Mutations at the interface between a nanobody and a bacterial HPt domain

The target is a bacterial protein containing a histidine phosphotransfer (HPt) domain, and the binder is a 114-residue nanobody.

Target sequence: MDFKHLANELGVGEDIFIELVDSWINSTGEDIVTLESVRDASDINKAVDYAHKIKGASFQLGFNEIAEVAKSVEIRARSGSIEGLAAALGELRTKRVEIMEFRKNFPTHA

Starting nanobody: QVQLVETGGGLVQPGGSLRLSCTASGFTIKGKLATWYRQAPGKQRELVAVISPGDGRTNYTDSVRGRFTISRDNTKNMVYLQMNSLKPEDTAVYYCNVGFLDSWGQGTQVTVSS

A model of the two together, with the target as the first chain:
């Protein structure tokens, strides 16, 4: 993960990008918790909505692997299935922790 | 229904000022990061300004720093962009976003021309 590169691709300074990352960490953490509450197909719209939110936020920052995981959940949920949701949530949690660790170690001044 | 509506654009001479407004409906902006983006013809949408959800700290791209000011009013559910000392290169459609919403409003056209 290279925040300097991603900030440059988004056309912003690293200070701005770090604020977007902090917001993403917080927002995505809340969305993952909400998705964990989905138990069956009666909650399918919740799965669609919150997977869509994670996908959009992740693509916006260039977190493409994370966005693709969320996209797969969204596609399946739109077709009426929460199959694979638990596995995807595990992957999303792992990737979010990786972002958090990289953020914690990212130098904030040069 | 979740909506973002941008207003306040227009035609202005170089050196002029405009104040853009973003009205959010169907959700509360309090606690959410807010941003302004712009998109010039033939170019990708670029971030211009950001305002933190908590303490209201702001940040800007270098091209607008010192000229543009982002602000918010959580009680009115609105986000603003004050644009001063406008230049032709600021010509674009301006969009707001709150909380990383994937749906965008129509935007508001800003045209800076002599």
């Amino acid at each position: 993960m290279d925040f300097k590169h991603l900030a440059n691709e988004l056309g912003v300074g690293e200070d701005i990008f770090i604020e977007l990352v902090d917001s993403w960490i917080n927002s995505t953490g809340e969305d993952i918790v909400t998705l964990e509450s989905v138990r069956d197909a009666s909650d399918i719209n919740k799965a669609v909505d919150y997977a869509h939110k994670i996908k959009g936020a992740s693509f916006q920052l260039g977190f493409n692997e994370i966005a693709e995981v969320a996209k797969s959940v969204e596609i399946r949920a739109r077709s009426g299935s929460i199959e694979g949701l638990a596995a995807a949530l595990g992957e999303l949690r792992t990737k979010r922790v990786e972002i958090m660790e990289f953020r914690k170690n990212f130098p904030t001044h040069a | 229904q979740v909506q973002l509506v941008e207003t306040g654009g227009g035609l202005v001479q170089p050196g002029g000022s405009l104040r853009l407004s973003c009205t959010a409906s169907g959700f509360t902006i309090k606690g959410k990061l807010a941003t302004w983006y712009r998109q010039a013809p033939g170019k990708q949408r670029e971030l211009v300004a950001v305002i933190s959800p908590g303490d209201g700290r702001t940040n800007y791209t270098d091209s607008v720093r010192g000229r543009f000011t982002i602000s918010r009013d959580n009680t009115k559910n609105m986000v603003y962009l004050q644009m001063n000392s406008l230049k032709p290169e600021d010509t674009a459609v301006y969009y707001c976003n709150v909380g990383f919403l994937d749906s965008w409003g129509q935007g508001t056209q800003v045209t800076v021309s002599s």

The site is mostly helical and spans two stretches of the target, Val12 to Glu30 and Tyr50 to Leu61. Numbering is sequential along each chain, not by an antibody scheme. All structures are predicted, and the binding outcomes are computed from their interfaces, not measured.

In the starting nanobody, Phe100 of CDR3 lies against target Leu20, Ser23, Trp24, Ala57 and Leu61, while Asp102 hydrogen-bonds to target His52. Binder Leu33, Leu47, Val50 and Asn59 together cover target Val12, Ile16, Leu20 and Ser23, and binder Ser52 hydrogen-bonds to target Glu19.

The D102Q variant is predicted to bind less tightly than the starting design. Glutamine is longer than aspartate and uncharged, so it may disturb the hydrogen bond to target His52, but the model cannot place this variant reliably.

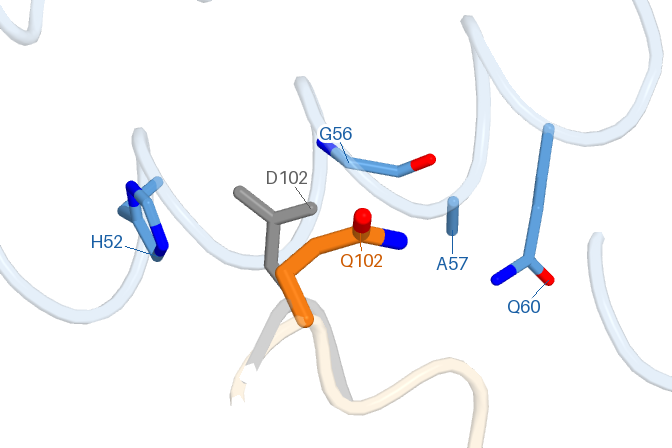
D102Q near target His52, Gly56, Ala57 and Gln60, with the variant laid onto the earlier pose (old side chain gray, new orange, target residues blue). The close-ups each come from a single predicted structure, whose polar contacts are dashed; the text goes by what most predictions agree on, which may be fewer bonds.

For V50I, in CDR2, the predicted verdict is neutral. Valine touches target Ile16, and isoleucine adds one carbon with similar chemistry. The docking is uncertain, so the new contacts are unknown, and Val50 stays.

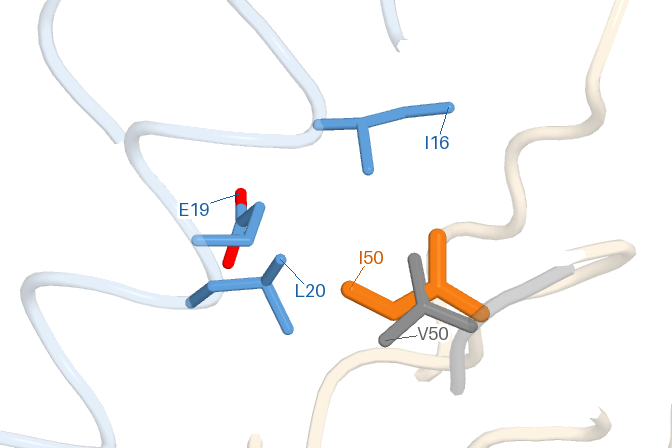
V50I beside target Ile16, Glu19 and Leu20.

Against the target, D102T is predicted to perform worse than the starting design. Threonine lacks the carboxylate and may not reach target His52, although no dependable structure confirms this.

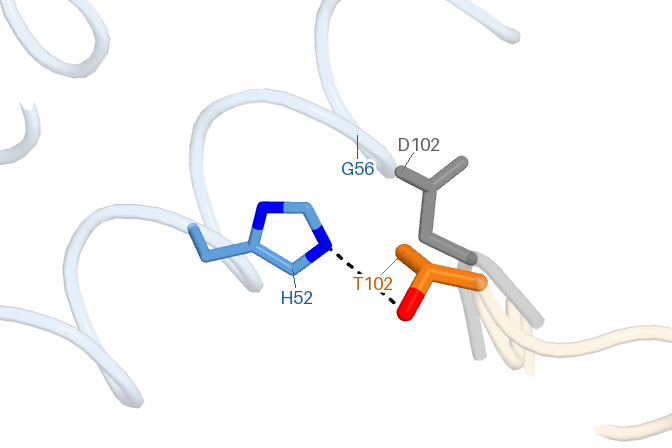
D102T with target His52 and Gly56.

Following F100W, the nanobody is predicted to bind more strongly. Tryptophan keeps all of phenylalanine's partners, reaches target Gln60 and hydrogen-bonds to target Ser23. A larger ring with an NH donor plausibly suits this hydrophobic patch and its polar rim. The backbone of binder Gly99 also gains a hydrogen bond to target Lys53, while Leu33 leaves target Leu20 and Asp102 loses its bond to target His52. This variant becomes the best design so far.

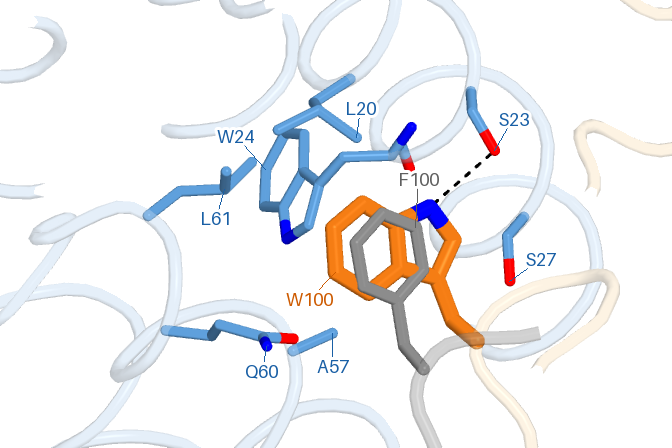
F100W among target Leu20, Ser23, Trp24, Ser27, Ala57, Gln60 and Leu61.

The variant combining T35N, G99N and D102N is expected to bind less tightly than the best design so far. Asn102 adds hydrogen bonds to target His52 and touches target Gly56, and Asn99 keeps the backbone bond to target Lys53. However, position 35 in CDR1 loses its faint contact with target Leu20, and framework Leu47 also leaves that residue. Poorer hydrophobic coverage may outweigh the new bonds, but no single mutation can be blamed.

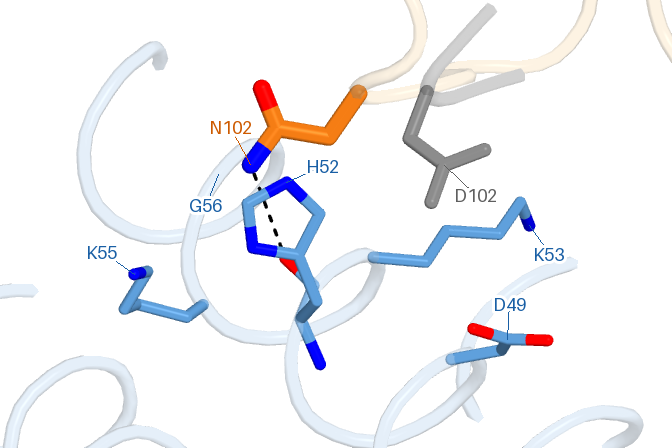
D102N with target Asp49, His52, Lys53, Lys55 and Gly56.

For S52W, in CDR2, the prediction is a large loss. Serine by now only grazes target Glu19, and the variant has no well-defined binding mode. The bulky indole may not fit the loop as it stands.

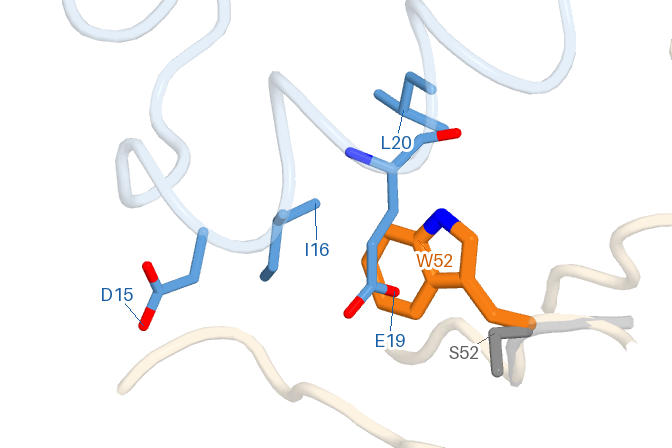
S52W, laid onto the earlier pose, near target Asp15, Ile16, Glu19 and Leu20.

L33P, in CDR1, performs far worse in prediction than the best design so far. Leucine rests against target Glu19 and Ser23. Proline shortens that reach and constrains the backbone, and either effect could be responsible, since the complex is not reliably modelled.

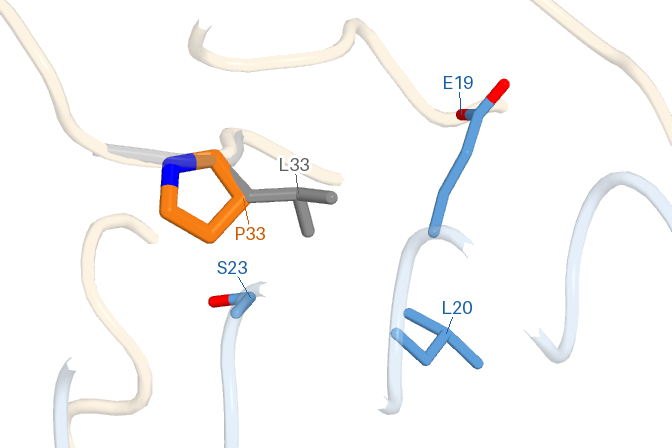
L33P, laid onto the earlier pose, near target Glu19, Leu20 and Ser23.

Following T35Y, predicted binding is much weaker. Threonine just brushes target Leu20, and tyrosine may be too large for the space, though the variant's placement is too uncertain to show a clash.

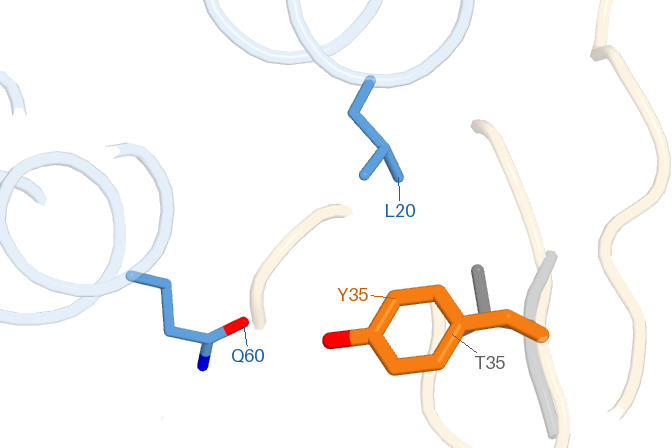
T35Y with target Leu20 and Gln60.

The W100Y variant is predicted to bind far less tightly than the best design so far, and it yields no trustworthy complex. Tyrosine may cover the patch around target Leu20, Trp24 and Leu61 less fully than tryptophan, and its hydroxyl may be poorly placed there.

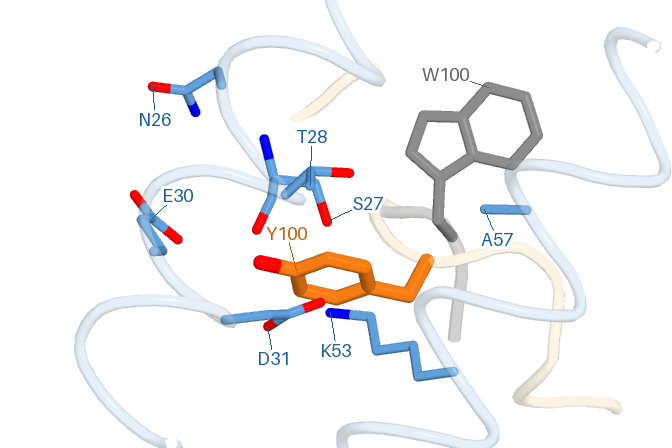
W100Y, laid onto the earlier pose, with target Asn26, Ser27, Thr28, Glu30, Asp31, Lys53 and Ala57.

For W100L, the computed verdict is a loss. Leucine still touches target Ser23, Trp24, Ala57 and Leu61, but gives up Leu20 and the hydrogen bond to Ser23, and the bond from binder Gly99 to target Lys53 disappears. Binder Leu33 regains target Leu20, and the backbones of residues 100 and 101 bond to target Gln60, but these gains apparently cannot replace the indole.

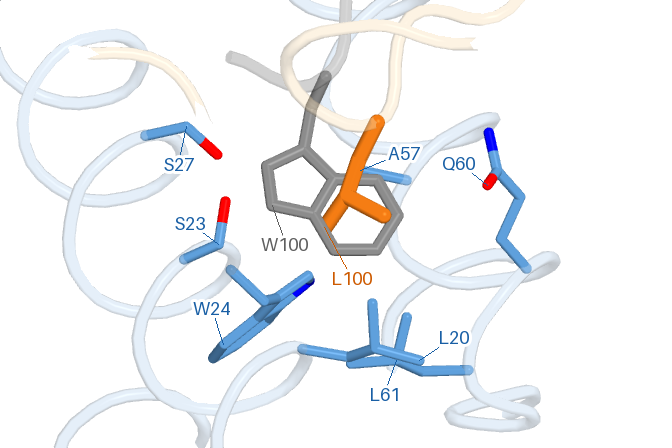
W100L among target Leu20, Ser23, Trp24, Ser27, Ala57, Gln60 and Leu61.

Together, L33F, L101G and D102H are predicted to perform far worse than the best design so far. They enlarge the residue facing target Glu19 and Ser23, remove a side chain that skims target Lys53, and replace the aspartate beside target His52. No credible docking emerges, and their effects cannot be separated.

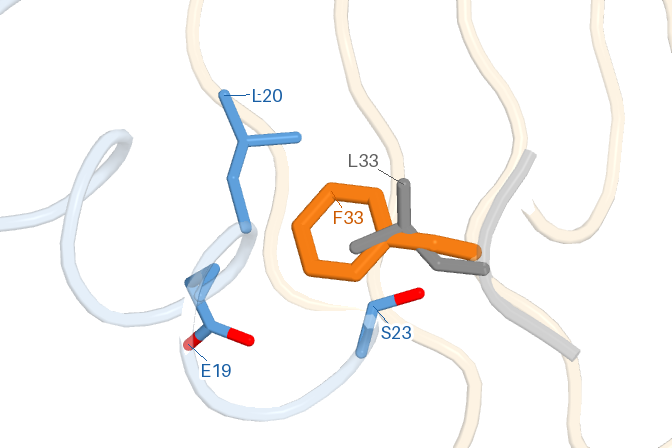
L33F beside target Glu19, Leu20 and Ser23.

Following D102Q, now alongside Trp100, the nanobody is expected to bind more strongly. Aspartate touches only target His52, whereas glutamine extends along His52, Lys53 and Gly56 and hydrogen-bonds to Gln60. The same mutation was unfavorable with Phe100. One possible reason is that Asp102 has already lost its hydrogen bond in the Trp100 design, so replacing it costs less. The variant becomes the best design so far.

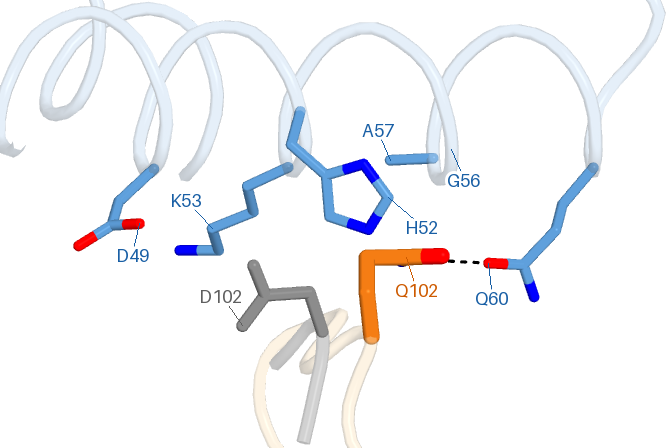
D102Q with target Asp49, His52, Lys53, Gly56, Ala57 and Gln60.

The L33I variant is predicted to bind far less tightly than the best design so far. Isoleucine keeps leucine's contact with target Ser23 and adds Leu20, but binder Gln102 loses its bond to target Gln60. Branching next to the backbone may shift the interface, yet the contacts do not explain so large a drop.

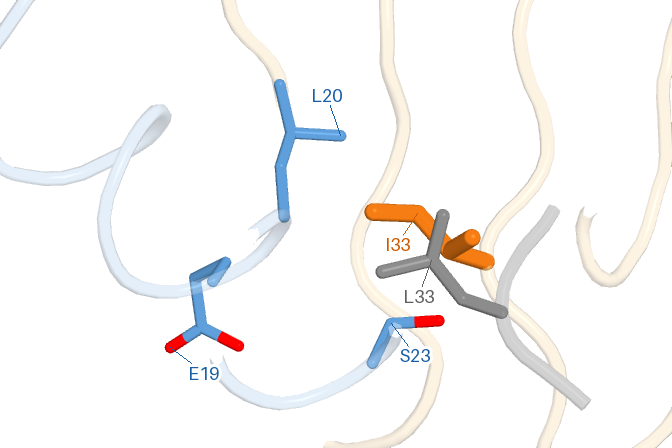
L33I beside target Glu19, Leu20 and Ser23.

For K30R, S52W and N97Q together, the prediction is a large loss. Binder residue 30 makes no lasting contact before or after, and Gln97 only just reaches target Gln60. Trp52 settles on target Glu19 and Leu20, while binder Leu33 leaves target Ser23 and Leu47 leaves target Ile16 and Leu20. The indole may be displacing these leucines, although this variant does not isolate its effect.

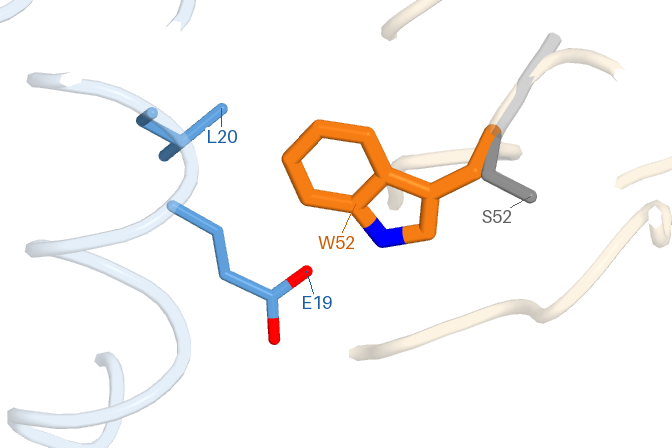
S52W at target Glu19 and Leu20, with the old binder laid onto the new pose.

S52W alone, now with Gln102 present, is predicted to perform far worse than the best design so far. Serine's slight contact with target Glu19 again gives way to an unresolved complex, so Gln102 is not enough to accommodate the ring.

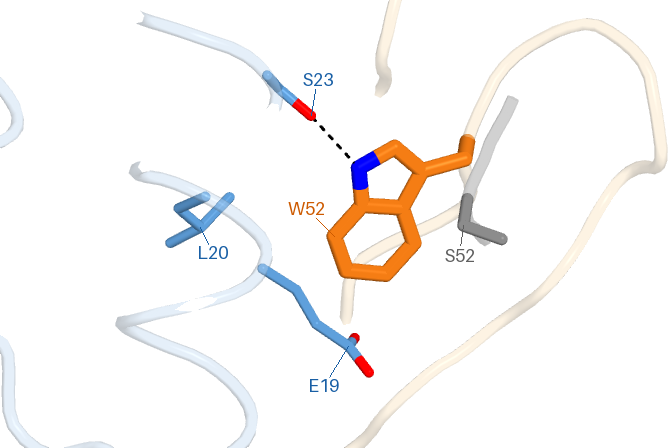
S52W with target Glu19, Leu20 and Ser23.

Following S52W, P53A and L101Y together, predicted binding is stronger. Trp52 hydrogen-bonds to target Glu19 and lies against Asp22 and Ser23, away from Leu20. Ala53, like the proline it replaces, has no persistent target contact. Tyr101 rests on target Lys53, which Leu101 no longer held. Binder Lys32 gains a salt bridge to target Glu30 and framework Tyr37 meets target Gln60, while Gln102 loses its bond to Gln60.

Since S52W alone is strongly unfavorable in the same background, P53A, L101Y or both must make the difference. Removing proline may let CDR2 reposition the indole, and tyrosine offers a flat face to the lysine chain, but neither is tested separately. All three mutations enter the best design so far.

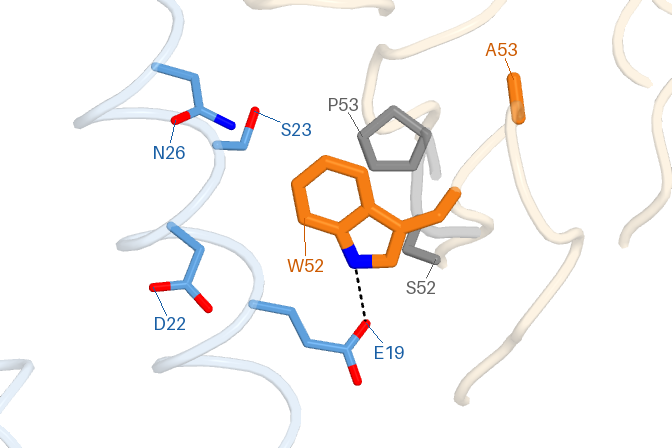
S52W and P53A with target Glu19, Asp22, Ser23 and Asn26.

The N97Q variant is predicted to bind more tightly than the best design so far. Asparagine at this CDR3 position has no stable target contact, whereas glutamine, one methylene longer, hydrogen-bonds to target Gln60. Binder Gln102 regains its own bond to Gln60 and its contact with target Lys53, while Tyr37 no longer packs against Gln60. The earlier unfavorable variant containing N97Q lacked this Gln97 bond and had Trp52 in a different position. The mutation is kept.

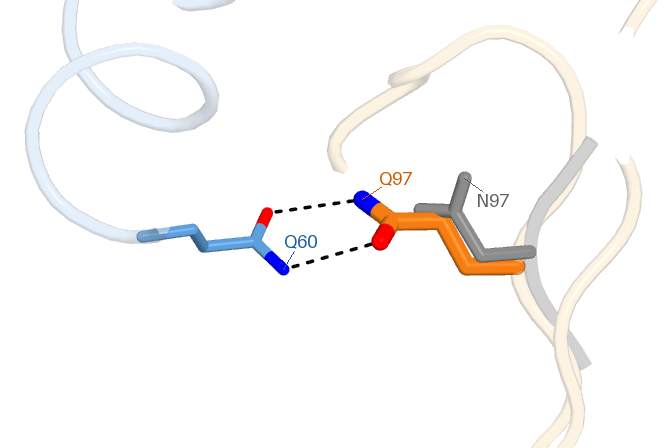
N97Q with target Gln60.

This variant is the best overall, carrying S52W, P53A, N97Q, F100W, L101Y and D102Q. It is predicted to bind far better than the starting nanobody, and its interface is modelled with confidence.

Final nanobody: QVQLVETGGGLVQPGGSLRLSCTASGFTIKGKLATWYRQAPGKQRELVAVIWAGDGRTNYTDSVRGRFTISRDNTKNMVYLQMNSLKPEDTAVYYCQVGWYQSWGQGTQVTVSS

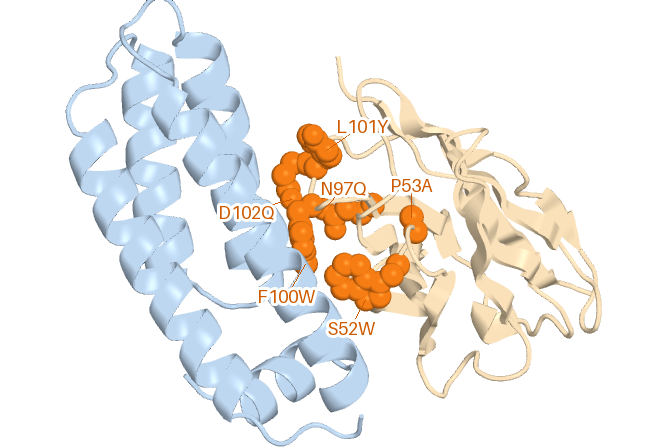
The whole final complex, with the target pale blue, the binder pale orange and side chains that differ from the start as orange spheres.

The predictions favor tryptophan at binder position 100, where it covers the target's Leu20, Trp24, Ala57 and Leu61 and hydrogen-bonds to Ser23. Around it they favor glutamines at 97 and 102, long enough to bond to target Gln60, which binder Tyr37 also hydrogen-bonds in the final model. Target Lys53 is met by the Gly99 backbone and the Tyr101 ring, and target Glu30 by the charge of Lys32. Binder Leu33 and Leu47 supply aliphatic cover for target Leu20, with Leu47 extending to Val12 and Ile16.

The predictions disfavor smaller side chains at binder position 100, proline or isoleucine at 33, and tyrosine at 35. Some preferences depend on context: Gln102 is favored only once Trp100 is present, and Trp52, facing target Glu19, only in the company of Ala53 and Tyr101. Added contacts are not sufficient in themselves, as both variants that pull Leu47 off target Leu20 are predicted to bind more weakly despite new interactions elsewhere.